# Minibinder variants against AnoR

The target is the transcriptional activator protein AnoR from Palleronia.

Target sequence: MNSHLSAREGLDIALRHLDALAPSGYAIILHLRGLSCRMVERTYPVKWVKQYNENGYALRDPVVGWCMEHTGLLRWSDPALPDPYDIMGQAARHGLKFGASVSLGPRQCRSVISVARADRELTDDENAHFEEISRTIHGMFPLNLSLSRKQTEALVRLATGMRTKQAADSLGISDSAFKFRIRTAREKLNARTTAEAIQRAKDYNLI

Starting binder: MGLLDLDDPDDQRKFINFIKVQYVLAAPEKKGKENGGSKTVWPERDYSPEEEAEILKKEFKKYKPIREKAKKKELAR

Predicted complex (target, then binder):
Amino acid sequence: MNSHLSAREGLDIALRHLDALAPSGYAIILHLRGLSCRMVERTYPVKWVKQYNENGYALRDPVVGWCMEHTGLLRWSDPALPDPYDIMGQAARHGLKFGASVSLGPRQCRSVISVARADRELTDDENAHFEEISRTIHGMFPLNLSLSRKQTEALVRLATGMRTKQAADSLGISDSAFKFRIRTAREKLNARTTAEAIQRAKDYNLI
Amino acid sequence: MGLLDLDDPDDQRKFINFIKVQYVLAAPEKKGKENGGSKTVWPERDYSPEEEAEILKKEFKKYKPIREKAKKKELAR
């Protein structure tokens, strides 16, 4: 049963477990690479997310600084975590009074996951579960998987039901150029058939 | 970030890390709320190394004069 779950279904299950640890919400930056990432999700109060973004708090957030320089679990209450701009105090006014963050992966593909609550610190057992959930989320998607625009365009055409000639004509390229795009996309997706490639691309939210 | 010295390689790295996080968190805002309910954002593509370098160069140029003015103001006290 569990061996038949798609990456998307597995993510949804992991997010439900994460939510159970995060009464005030959670935040995920998945596979940060350069100035982009695979996924961002924040379930914090909308007013806090707006305030955070509008005031550029990411540039002043001590949790961000720590998670980009270290891996592992950080309690927000860690006394070695200086907060000269009082970002933590601002968060607490929106119900993010206690929390922890997990930083995972190499510097070139870092994931940062946080959970928040208003009432108490997470227990050591809860933080252990948080770390396990975080590792599951981080590993849910291939670390370096991306498709070029040309590969994406080709797969989308076939996914809508076009045959090769029709798809190539719609993109203004030769049949051989189109087949090359599909072959290289299939190789990136580790797929043996075009149908398998399309399904995996959909499962990974690449199309 | 008024405490970072961009002539120090360690502070340069820290500055870049903060910029990276700011960029990914701002992307959902730029694309707007197309569908209610879900807060998940799946960015369309990675930046190329050339694009990243250009963005970072611009952000360094914006920050360095601000830091120098703050240092002059403190020394004038």

All structures here are predicted, and every binding outcome is computed from them rather than measured.

## The first helix, the strand and its loop

For this binder, V24W is predicted to hinder binding severely. In the starting design, V24 on the first helix nestles among target I29, L32, S36 and C37. With tryptophan, the binder cannot be placed reliably, so the new contacts are unknown. The large ring probably exceeds the space available, and V24 stays.

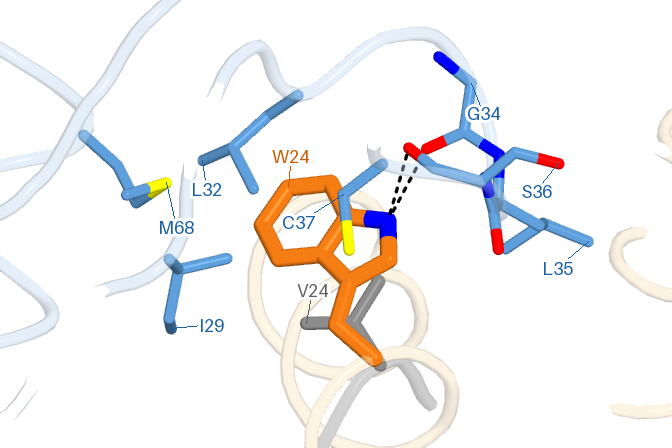
V24W, with the old side chain in gray, the new one in orange and target residues including I29, L32, S36 and C37 in blue. Only one of the repeated predictions is pictured each time, with dashes for its possible hydrogen bonds; only those that persist from model to model count as bonds in the text.

Variant V41M gives predicted affinity parity with the running best. On the binder's strand, V41 makes a backbone-to-backbone hydrogen bond with target V40, whereas methionine only grazes target R38 and N205. The longer side chain seems to find little to hold, and it is not kept.

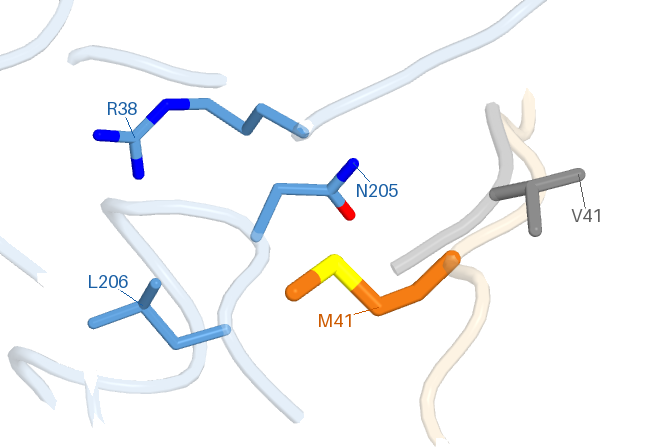
V41M near target R38, N205 and L206, with the old binder overlaid on the new pose.

With K20R + T40S + Y47V included, the binder is expected to track the running best closely. On the first helix, R20 lies against target L32, G34 and L35 as lysine does, and in the loop V47 retains the contact with target L35. On the strand, S40 keeps the hydrogen bond to target E41 but loses target M39, plausibly for lack of threonine's methyl group. None of the three is carried forward.

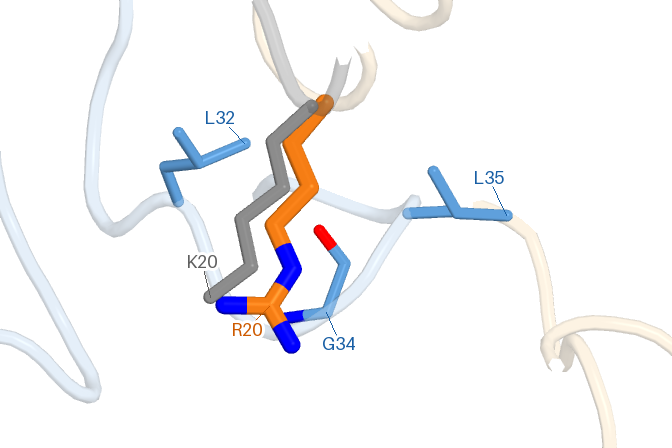
K20R beside target L32, G34 and L35.

I19W is modelled as binding-neutral for this binder. On the first helix, I19 only brushes target L35 and L59, while tryptophan rests against L59. The pose shifts: binder Q22 gains hydrogen bonds to the target backbone at N53 and A58, but binder N17 loses its bond to target E69, and binder K20 leaves target L32. Gains and losses may cancel, and I19 stays.

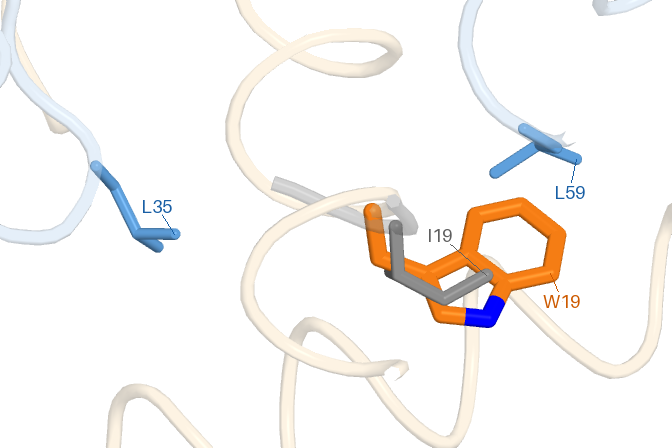
I19W with target L35 and L59.

Variant D46P comes out at parity in predicted affinity. This binder loop residue skims target S36 and S146 as aspartate, and target R149 as proline. Such marginal contact may explain why removing the charge and restricting the backbone matter so little. The running best is unchanged.

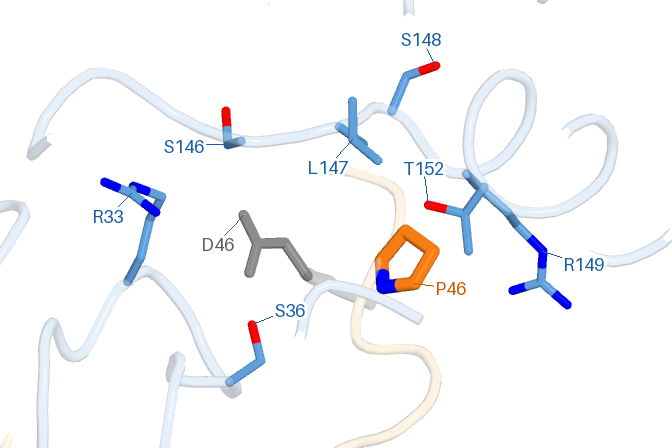
D46P near target residues including S36, S146 and R149.

When it carries K14F, the binder is predicted to keep pace with the running best. K14 on the first helix scarcely reaches target E69, whereas phenylalanine lies against both G65 and E69. The pose shifts, however, and binder R13 loses its salt bridge to target E69, which may offset the added packing. K14 is retained.

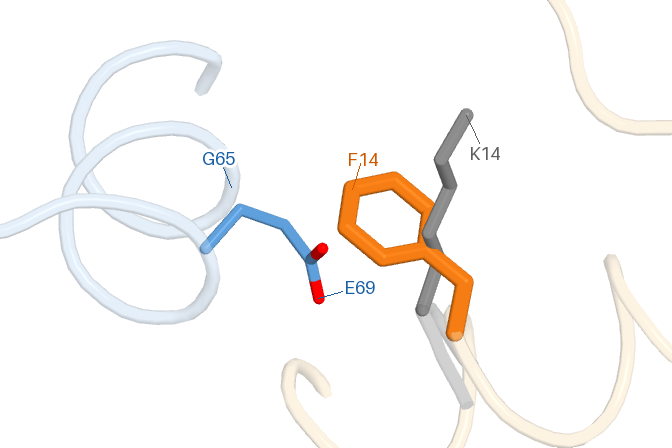
K14F beside target G65 and E69.

For this binder, V21Y + V24Y + T40L is computed to hinder binding greatly. In the running best, the first helix sets V21 against target V64 and M68, and V24 against the patch around target I29 and L32, while T40 on the strand hydrogen-bonds to target E41. The variant yields no trustworthy pose. Crowding at binder position 24 would agree with V24W, but the other tyrosine or the loss of threonine's hydroxyl could also contribute. All three are dropped.

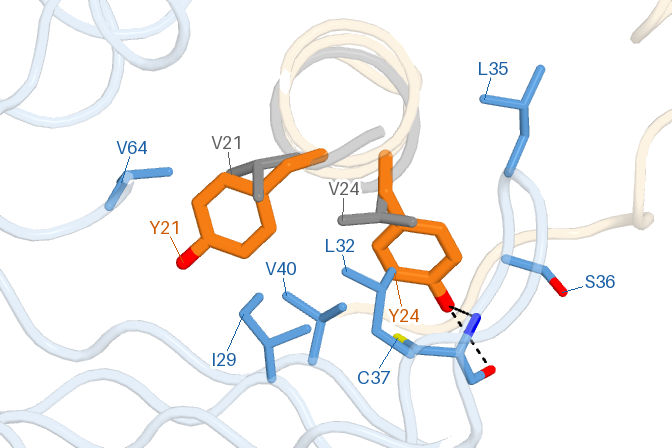
V21Y and V24Y among target residues including I29, L32, C37 and V64.

Variant V41L leaves predicted affinity about level. Where V41 pairs with the backbone of target V40, leucine makes only glancing contact with target R38, M39 and V40. As with methionine, extra hydrophobic bulk appears to offer nothing at this strand position, and the starting design remains the running best.

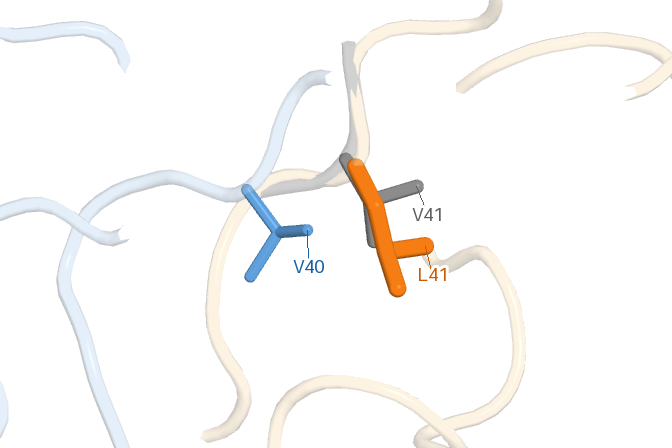
V41L next to target V40.

## The second helix

As long as R67Y is included, the binder is predicted to outbind the running best. R67 on the second helix has no consistent partner on the target. Tyrosine settles against target R60 and Y85 and hydrogen-bonds to Y85. A neutral ring with a hydroxyl plausibly suits this patch better than a positive charge near a target arginine.

Elsewhere, binder L3 picks up target P84 and Y85, and binder M1 moves from target L59 to G65. Binder N17 loses its hydrogen bond to target E69, and binder K20 its contact with target L32. R67Y is carried forward in the new running best.

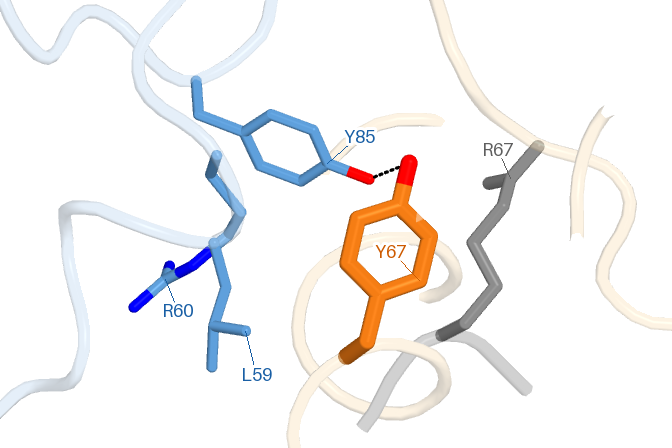
R67Y with target L59, R60 and Y85, the old binder superimposed on the new pose.

## The strand and the face of the first helix

For this binder, P43L is predicted to be binding-neutral. Both residues touch target C37 from the binder's strand. Leucine, which has the backbone NH that proline lacks, adds a main-chain hydrogen bond with target R38, and binder W42 gains contact with target L11 and F141. The contacts do not explain why this brings no benefit. The variant is set aside.

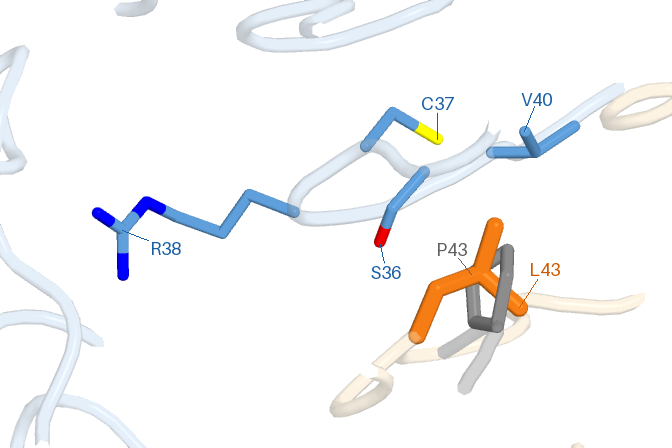
P43L alongside target S36, C37, R38 and V40.

Variant F18L + T40R + P43L brings a predicted affinity gain. On the first helix, L18 keeps phenylalanine's contacts with target L59 and V64 but gives up G65. On the strand, T40 rests only on target M39 in the running best; arginine preserves that contact and adds salt bridges to target D12 and E41. Binder L43 again pairs with the backbone of target R38, and also meets target V40 and makes a backbone hydrogen bond to target S36.

A long, positive side chain reaching two acidic residues is an appealing explanation, especially as P43L alone makes little difference. Neither T40R nor F18L is tested alone, though, so the credit belongs to the combination. All three join R67Y in the running best.

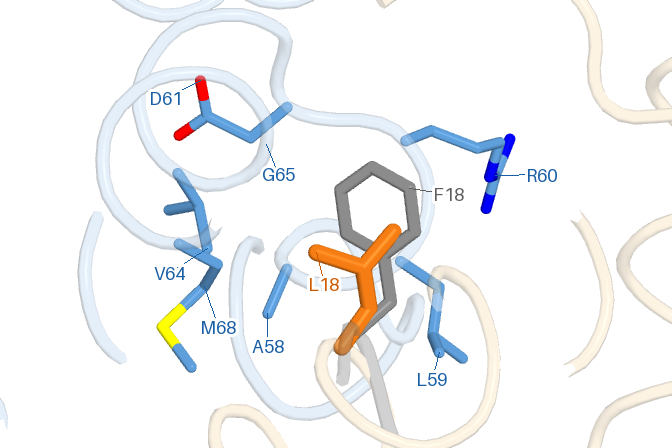
F18L among target residues including L59, V64 and G65.

With Q22L in place, the binder is expected to stay close to the running best. Q22 on the first helix hydrogen-bonds to the backbone of target N53 and A58 and lies against G56 and A58. Leucine forfeits those bonds but keeps the packing and extends it to target L59. Hydrophobic contact may compensate for the polar loss, and Q22 stays.

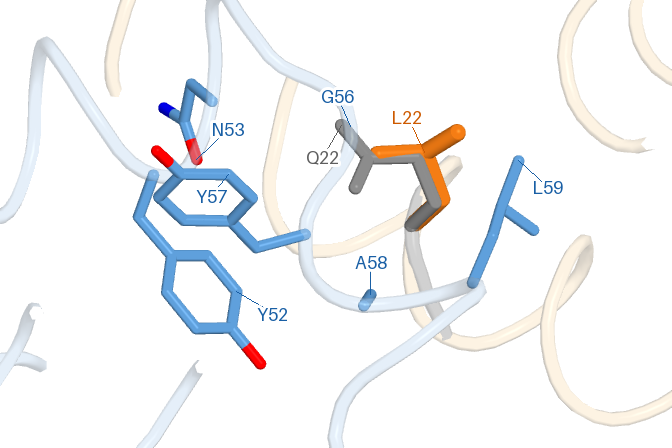
Q22L near target residues including N53, G56, A58 and L59.

L25Q is computed to be binding-neutral for this binder. At this first-helix position, glutamine retains leucine's contacts with target I29 and R42, including the backbone hydrogen bond to R42, while those with target Y52 and N53 disappear. The site seems to tolerate a polar side chain of similar size. L25 is retained.

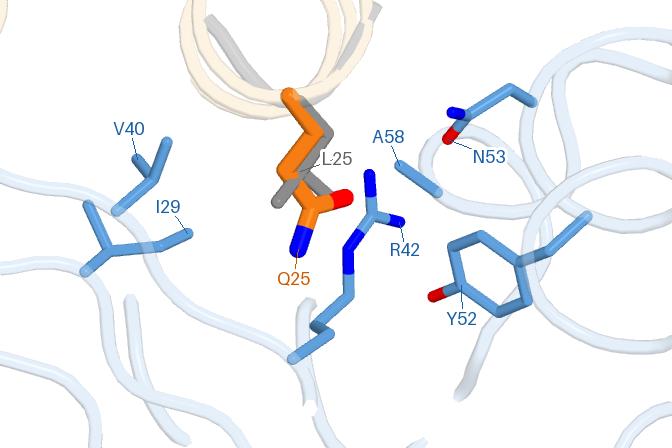
L25Q with target residues including I29, R42, Y52 and N53.

## The loops and the far end of the first helix

Variant E44D shows predicted affinity parity. In the loop after the binder's strand, either acid forms salt bridges with target R33 and R38 and a main-chain hydrogen bond with target C37. The shorter side chain apparently reaches the same partners well enough, and the running best keeps E44.

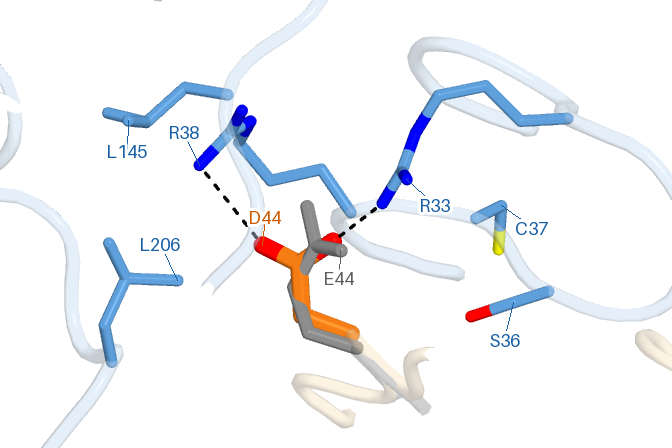
E44D beside target residues including R33, C37 and R38.

With L3F + Y23F + Y47F included, the binder is predicted to match the running best closely. F3 in the N-terminal loop meets target P84 and Y85 as leucine does. F23 on the first helix and F47 in the loop after the strand both stay against target L35, suggesting that this contact does not need the tyrosine hydroxyls. The set is not adopted.

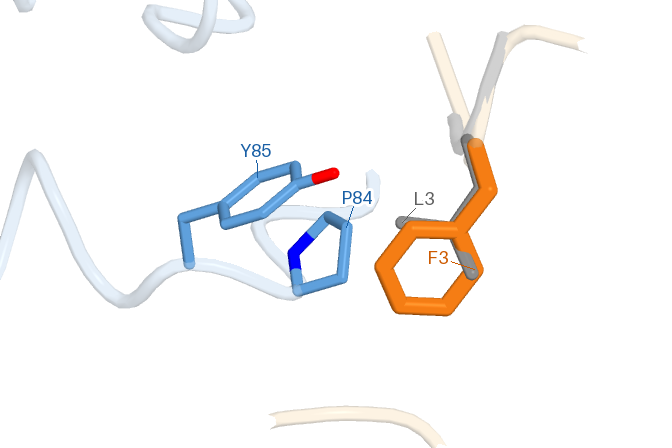
L3F next to target P84 and Y85.

For this binder, P28A is predicted to help binding. Proline and alanine both touch target V40 from the first helix. Binder L25 loses its backbone hydrogen bond to target N53, and binder L43 leaves target V40, so the contacts do not account for the gain. One possibility is that alanine, which suits helices far better than proline, eases the local backbone. P28A is kept.

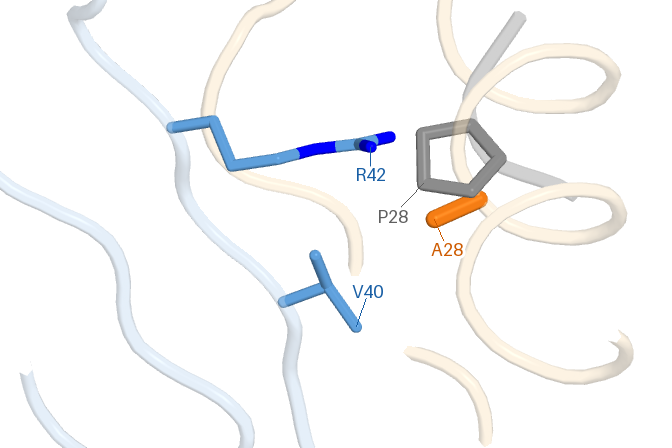
P28A near target V40 and R42.

## The whole interface

The best design overall carries F18L + P28A + T40R + P43L + R67Y. Its interface is modelled with confidence, and it is predicted to bind far better than the starting design.

Final binder: MGLLDLDDPDDQRKFINLIKVQYVLAAAEKKGKENGGSKRVWLERDYSPEEEAEILKKEFKKYKPIYEKAKKKELAR

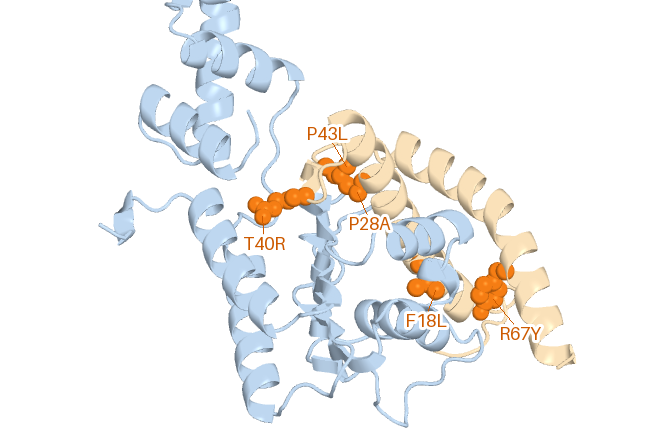
The final complex, with the target in pale blue, the binder in pale orange and the side chains that differ from the start as orange spheres.

The predictions favor a first helix with modestly sized hydrophobic side chains: L18 and V21 toward target L59, V64 and M68, and V24 toward target L32, S36 and C37. Alanine is preferred to proline at binder position 28. On the second helix, they favor tyrosine at position 67, offering a ring and a hydrogen bond to the patch formed by target R60 and Y85.

Along the strand, the favored binder pairs its backbone at V41 and L43 with target V40 and R38, and spreads W42 over target L11, M39 and F141. Its charges complement the target's, with binder R40 facing target D12 and E41, and an acid at binder position 44 facing target R38. The predicted benefit of binder L18, R40 and L43 is established only as a group.

The main thing to avoid is a bulky aromatic at binder position 24, and possibly at 21, which is never varied alone. Larger hydrophobic side chains at binder positions 14, 19 and 41 are tolerated but bring no predicted gain.